Designing a minibinder against flagellar assembly factor FliW

The starting design is a helical minibinder of 68 residues, modelled against the bacterial flagellar assembly factor FliW.

Target sequence: MNIKTTRFGDLEIDERTIITFPEGIIGFEKHKRFVILTKKTNAPLRWLQSVEEPRLAFIIINPFLFKSDYQPAIDGKDLSLLRLKSLEEAEILTIVVVPDNPRDMVANLMAPIVINPELCLAKQVIINDTSYPTRYRILDSYDKNPDAARAVSC

Starting design: DDEEIDAVLRRLLEAVFESDDNTSLDDLYEIVEKLARKFGVSADTFREMVEFMEILFRIFFKNSKRRQ

Modelled complex:
């Protein structure tokens, strides 16, 4: 299947890799079909590209790379919608916004994307935990502990 | 100036985020040097690029968590 993208041009994709968002993405609810694009396997940065709208793509990142203690509580209704038996079967990603100053990049920890990779079903889920912000400053996790690995200077 | 620094750091971020989990810090320094030459950056801008890259490596790449 051929798709058009503004970032990567025309791409040939395997239709089996299309991820269906039955409810879309918050703010983009009419867009239900996406593919994950990456130049290299296991890249920390990936693109969630709309199959049908060439200009619509999101930057996505595994939140555990920068917040290892992230514990999204996904309720049973969302797991059932995605046909997951447990969260261990899921892939969890977060949308990243990179502003003009990239040091200020943020991830939406309040609303992760939960994917059943076997069935290619996904939902953007709102987490009922008030400690997780919509604009988590990714690079501030380093700034909070800049000297943790180098606390030998005194 | 500030718009130039932001644009260069954005290019660096894009190149870094297209790297895989086997990427070393030395591989990332090669990317920094390539972009610095391409854009003819000042010494101060180059230092900011290196510092930014080291932060990204520490946060996003699995090998950054190991002691050398």
């Amino acid at each position: 299947m051929n798709i058009k993208t503004t970032r990567f041009g025309d791409l040939e994709i395997d239709e089996r890799t299309i991820i269906t968002f039955p409810e879309g993405i918050i703010g983009f609810e009419k867009h239900k079909r996406f593919v994950i694009l990456t130049k290299k396997t296991n890249a920390p940065l990936r693109w969630l590209q709309s199959v049908e709208e060439p200009r619509l793509a999101f930057i996505i990142i595994n939140p555990f790379l920068f917040k290892s203690d992230y514990q999204p509580a996904i309720d049973g209704k969302d797991l059932s919608l995605l046909r997951l038996k447990s969260l261990e079967e899921a892939e969890i990603l977060t949308i990243v916004v990179v502003p003009d100053n990239p040091r200020d990049m943020v991830a939406n920890l309040m609303a992760p994307i939960v994917i059943n990779p076997e069935l290619c079903l996904a939902k953007q889920v709102i987490i009922n935990d008030t400690s997780y912000p919509t604009r988590y400053r990714i690079l501030d996790s380093y700034d909070k502990n800049p000297d943790a690995a180098r606390a030998v200077s005194c | 100036d500030d718009e130039e620094i932001d644009a260069v750091l954005r290019r660096l971020l894009e190149a870094v985020f297209e790297s895989d989990d086997n990427t070393s810090l030395d591989d990332l320094y090669e990317i920094v040097e390539k972009l610095a030459r391409k854009f003819g950056v000042s010494a101060d801008t180059f230092r900011e690029m290196v510092e930014f890259m080291e932060i990204l490596f520490r946060i996003f790449f699995k090998n950054s968590k190991r002691r050398q």

The binder's first helix lies along the target loop running from V98 to M105. The binder loop that follows reaches target K39, N42 and L45, while helix 3 covers a largely hydrophobic surface including target P44, I61, F66, I138, L139 and Y142.

All structures and binding effects here are computed, not measured. Each trial mutates the best design so far, called the template. Residues belong to the binder unless marked as the target's.

1. Predicted binding after R10→Y + F60→Y is much weaker. In the template, R10 hydrogen-bonds to the backbone of target V98 and P99, and F60 nestles among target P44, I61, M105 and I138. The variant has no reliable placement. A hydroxyl may be unwelcome in F60's nonpolar surroundings, though either mutation could be responsible.

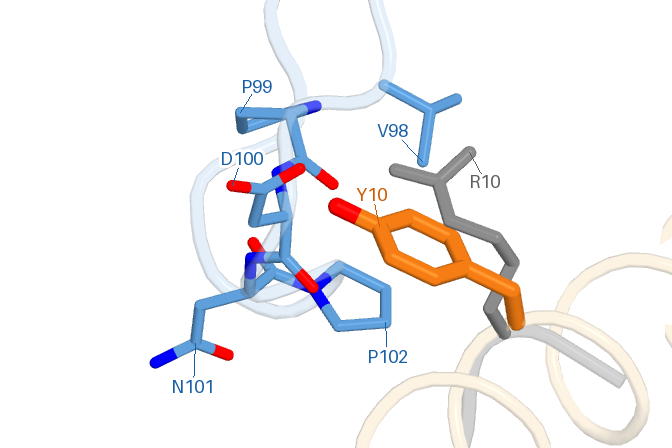
R10→Y near target V98 and P99, with the old side chain gray, the new one orange and target residues blue. Only one of the repeated predictions is pictured each time, with dashes for its possible hydrogen bonds; the discussion ignores those that don't recur across predictions.

2. The binder with L9→Y + R67→I is predicted to underperform the template. L9 rests against target P102 and R103, whereas R67 has no lasting contact. No clear binding mode emerges, perhaps because tyrosine is too bulky where helix 1 meets the target loop.

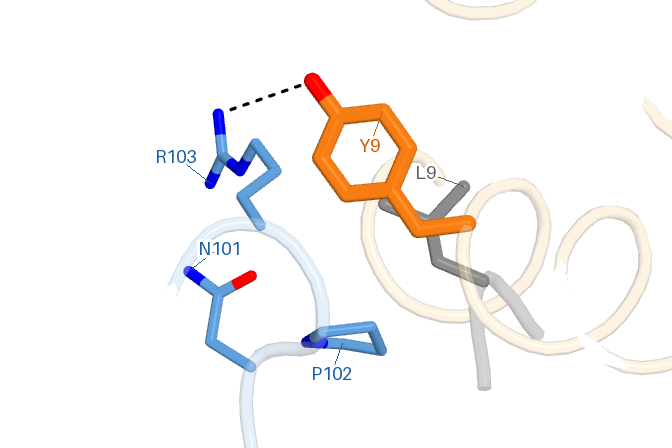
L9→Y beside target N101, P102 and R103.

3. If E18→Q + I59→F goes ahead, the template is expected to remain the better binder. Glutamine removes the charge behind E18's salt bridge to target K39, and phenylalanine enlarges a side chain fitted against target F66, L139 and Y142. The variant's position is uncertain, so crowding is only a possible explanation.

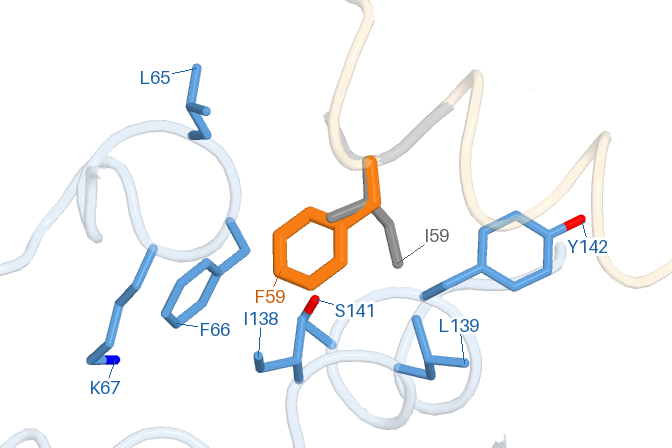
I59→F among target F66, L139 and Y142.

4. When L9→Y + R58→T is introduced, predicted binding declines. Tyrosine again replaces the leucine against target P102 and R103, and threonine is probably too short to keep R58's hydrogen bond to target Y142. Neither Y9 variant docks convincingly, which suggests a preference for leucine without isolating it.

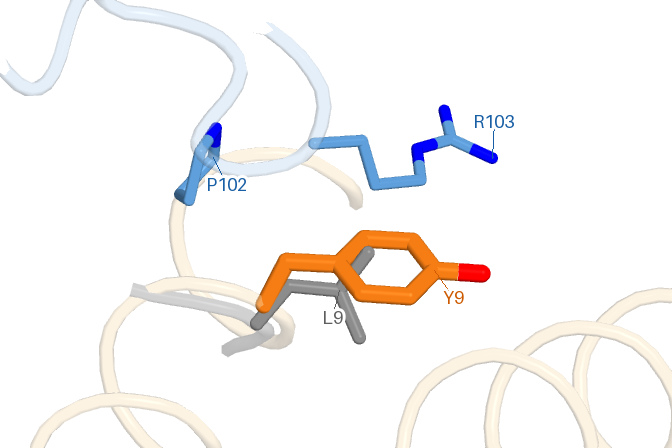
L9→Y next to target P102 and R103.

5. The model says R10→V + I55→L weakens the interface. Valine cannot reproduce arginine's hydrogen bonds to the target backbone, and leucine moves the branch point of a side chain touching target L139. Without a dependable bound structure, the contacts cannot tell us which matters.

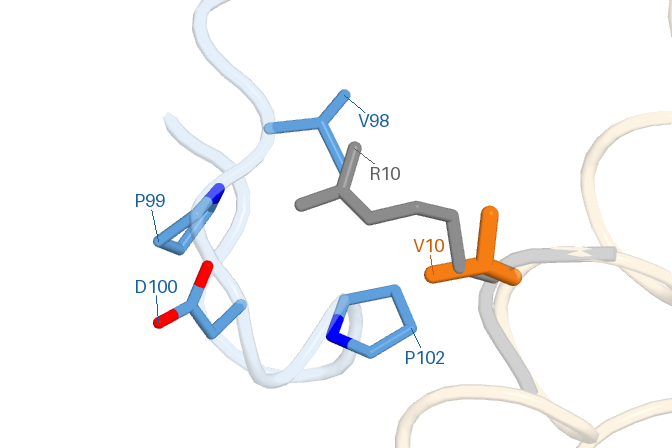
R10→V near target V98, P99 and D100.

6. Computed binding after E18→G + F60→I is far weaker, and the binder finds no settled position. Glycine gives up the salt bridge to target K39. Isoleucine keeps position 60 hydrophobic, but may fail to fill the space that the flat ring occupies between target P44, I61, M105 and I138.

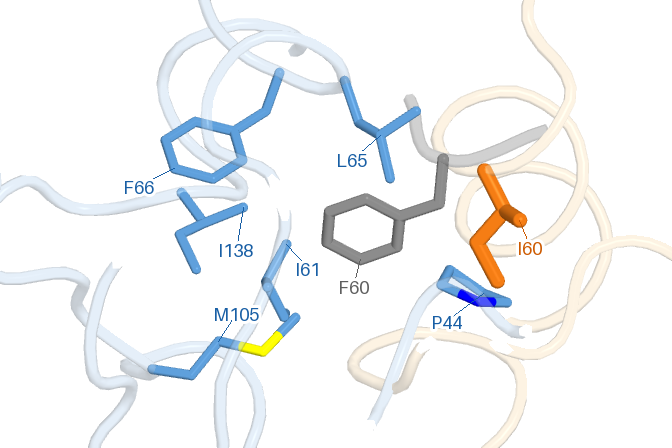
F60→I among target P44, I61, M105 and I138.

7. The binder with R10→A + I55→W falls far short of the template in the prediction. Alanine strips away the side chain that reaches target V98 and P99, while tryptophan puts a large double ring where I55 meets target L139. A clash is plausible, but there is no trustworthy pose to confirm it.

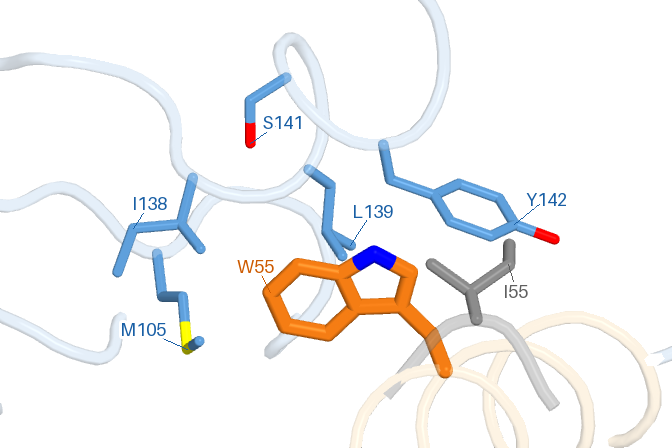
I55→W near target I138, L139 and Y142.

8. With F17→I + E18→G, the template is predicted to be outperformed. F17 touches only target L45, whereas I17 reaches target L45, R46, W47 and I59. G18 trades the salt bridge for a backbone-to-backbone hydrogen bond with target L45. Nearby, D20 gains a salt bridge to target K40 and D21 a backbone hydrogen bond to target N42, although L56 loses touch with target L139. A smaller branched residue beside a flexible glycine may let the loop settle closer. Both mutations enter the template.

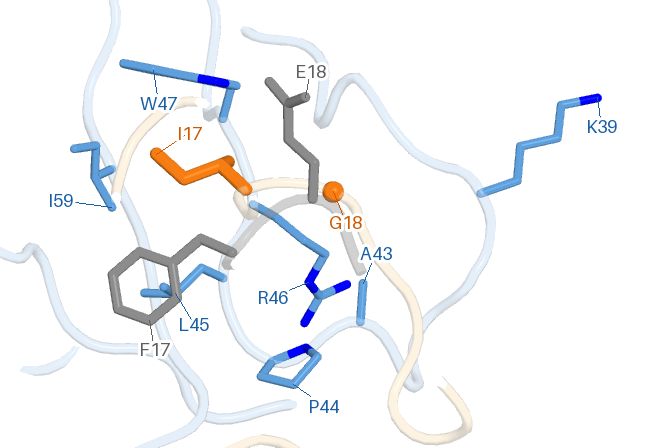
F17→I + E18→G beside target K39, L45, R46, W47 and I59.

9. When S19→L + S64→A is introduced, modelled binding improves. Leucine, like the serine before it, only grazes target A43 and P44, and position 64 in helix 4 makes no steady contact either way. A salt bridge appears between E14 and target R7. The mutated residues' own contacts do not explain the gain, though alanine may stabilize its helix. Both mutations are carried forward.

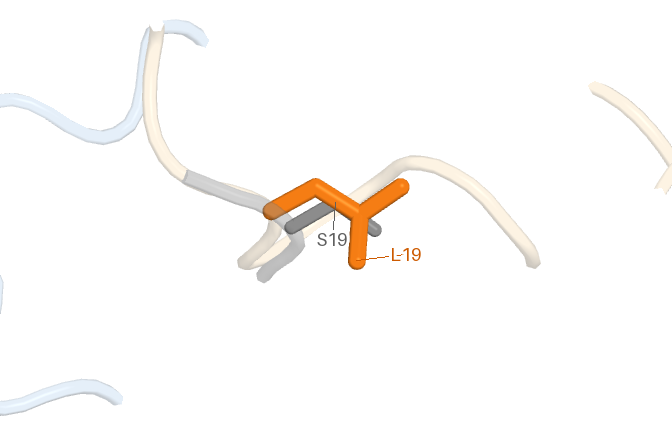
S19→L, with no target residue near enough to draw.

10. The model says L56→I + F60→Q greatly weakens the interface, leaving no well-defined complex. In this template L56 again touches target L139, and F60 contacts target P44, L45, I61, M105 and I138. Burying a polar amide among those residues is probably costly, although the reshaped side chain at 56 may contribute.

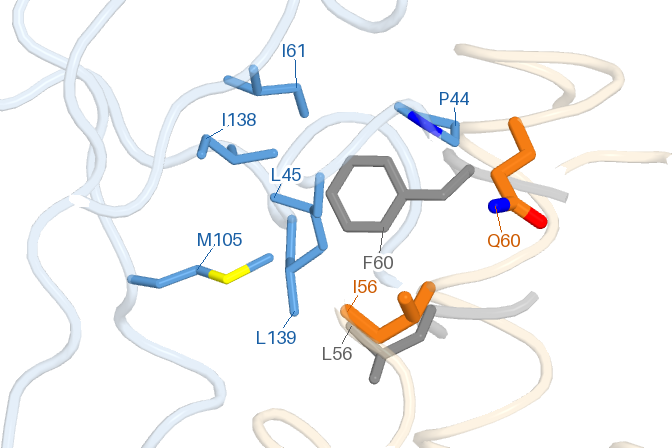
L56→I + F60→Q among target P44, I61, M105, I138 and L139.

11. Predicted binding after D6→R + F60→Y is much weaker. R6 stays against target D100 and N101 but loses target P102, and Y60 keeps only target P44 from the phenylalanine's pocket. The E14 salt bridge also disappears, as do D21's backbone bond to target N42 and its contact with target P44. The hydroxyl seems to keep the ring from seating properly.

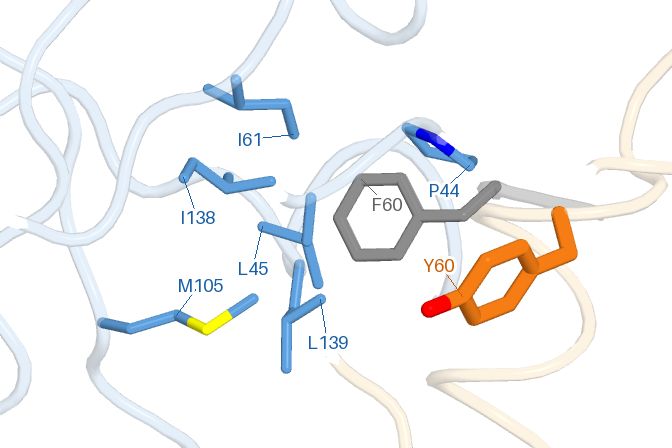
F60→Y near target P44, L45, I61, M105 and I138.

12. The binder with R10→A + D20→S roughly matches the template in predicted binding. A10 loses the hydrogen bonds to target V98 and P99 and merely brushes target P102. S20 exchanges the salt bridge with target K40 for a hydrogen bond to target N42. Unless the effects cancel, both original side chains are dispensable, which points toward tryptophan as the problem in trial 7. The template is unchanged.

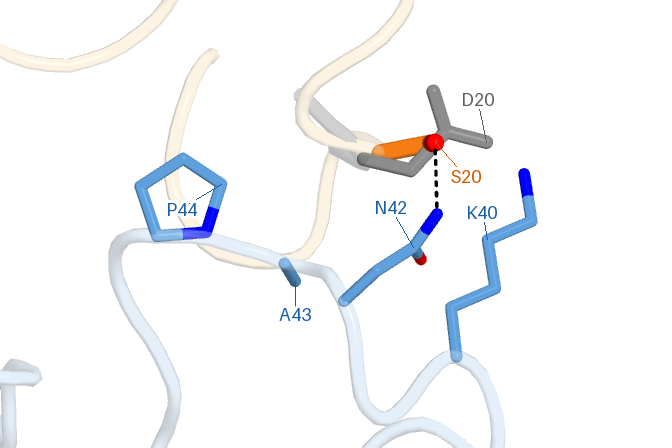
D20→S beside target K40 and N42.

13. If I17→L + E54→K goes ahead, the template is expected to be the better binder by far. I17 fits against target L45, R46, W47 and I59, while E54 hardly reaches target Y142. The variant cannot be placed reliably. Isoleucine's particular shape may matter, although reversing the charge at 54 could also disturb the binder.

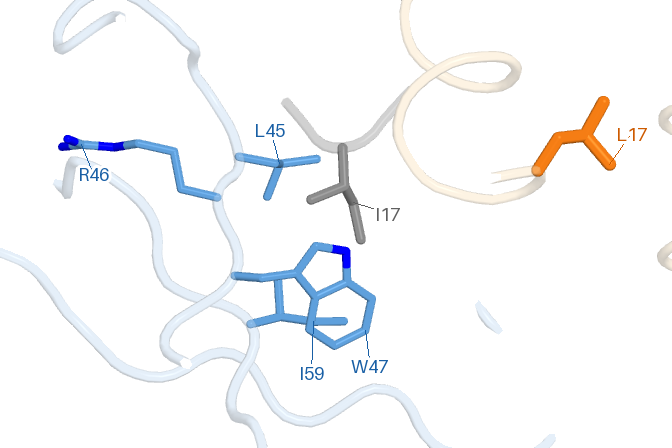
I17→L among target L45, R46, W47 and I59.

14. When D21→H + F60→Y is introduced, computed binding declines sharply. H21 still hydrogen-bonds to target N42, but the backbone pairing and the contact with target P44 are gone, along with the E14 salt bridge. Y60 again touches only target P44. Tyrosine here has now fared badly with three different partners, making it the likely cause.

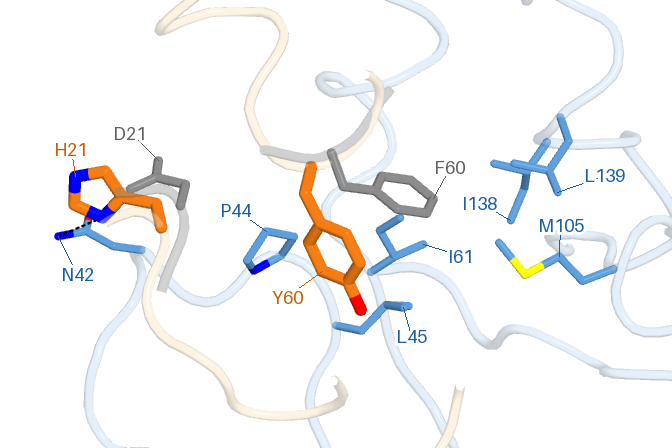
D21→H + F60→Y near target N42, P44, I61 and M105.

15. The model says L19→V + F52→R weakens the interface severely, with no convincing pose remaining. L19 has little contact to lose, but F52 lies across target P102, R103 and L139. Arginine would replace that aromatic packing with a positive charge beside target R103, the more plausible source of trouble.

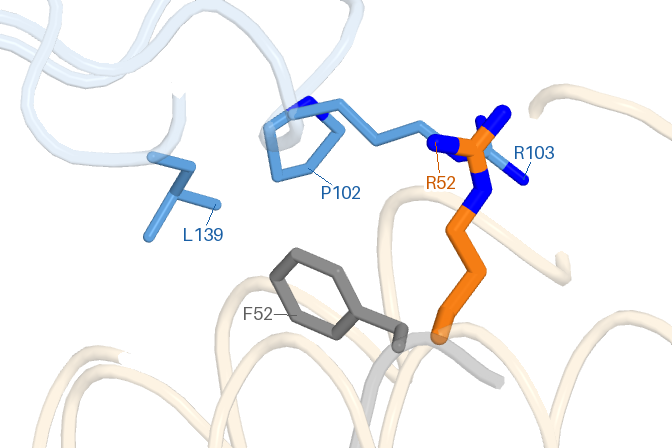
F52→R beside target P102, R103 and L139.

16. Predicted binding after E14→K + L19→M is weaker. K14 loses the salt bridge to target R7 and only skims target W47, while methionine stays as peripheral as leucine. D21 also slips away from target P44. Reversing the charge near a target arginine is the simplest explanation.

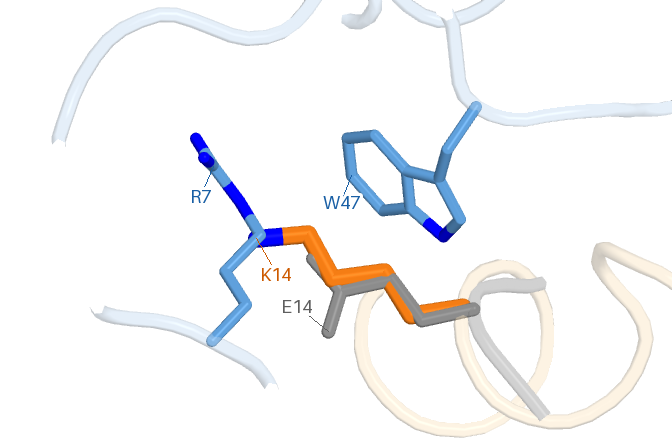
E14→K near target R7 and W47.

17. The binder with D6→N + D21→E is predicted to outbind the template. N6 keeps the packing against target D100, N101 and P102 and adds a hydrogen bond to the backbone of target D100. Its neutral amide can donate such a bond and may also ease repulsion from that acidic residue. E21 still rests on target N42 and P44 but gives up D21's hydrogen bonds. Both mutations are kept, with their separate contributions unknown.

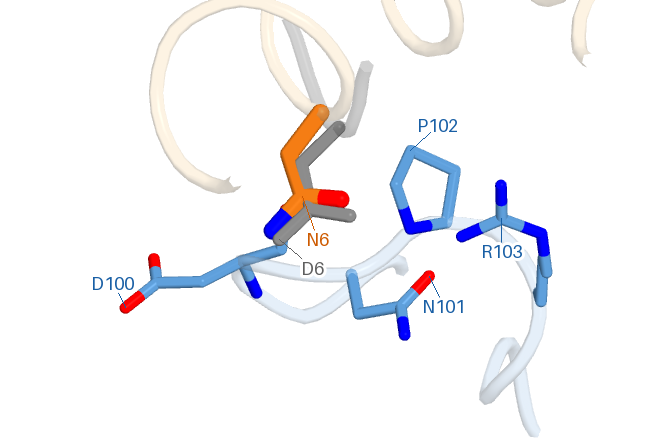
D6→N beside target D100, N101 and P102.

The best design overall carries D6→N + F17→I + E18→G + S19→L + D21→E + S64→A. Its interface is modelled with confidence, and it is predicted to bind far better than the starting design.

Final design: DDEEINAVLRRLLEAVIGLDENTSLDDLYEIVEKLARKFGVSADTFREMVEFMEILFRIFFKNAKRRQ

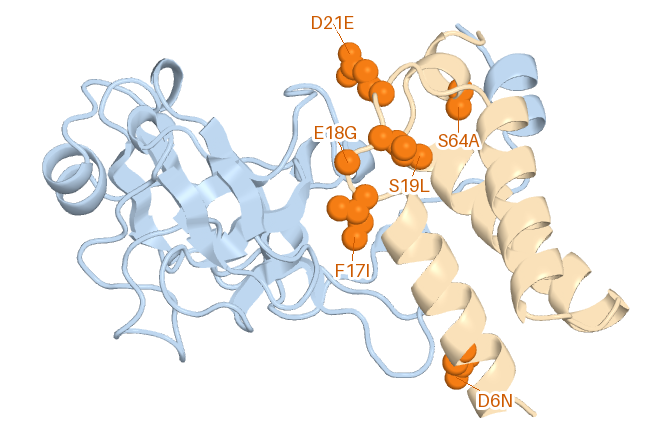
The final complex, with the target pale blue, the binder pale orange and side chains that differ from the start as orange spheres.

Against FliW, the predictions favor a closely fitted hydrophobic face on helix 3. F60 fills the pocket formed by target P44, L45, I61, M105 and I138, while F52, I55, L56 and I59 gather around target L139. On helix 1, they favor leucines at 9 and 13 against the target loop, with a neutral hydrogen-bond donor at 6. R10 appears replaceable. Glutamate looks preferable to lysine at 14, although its salt bridge is not among the final contacts. In the binder's loop, the favored pairing is isoleucine at 17 with glycine at 18, whose backbone bonds to target L45.

The clearest thing to avoid is replacing F60, even with tyrosine. Because the mutations come in pairs, the other warnings are more tentative: the predictions disfavor aromatic bulk at 9, 55 or 59, leucine at 17, and positive charge at 14 or 52.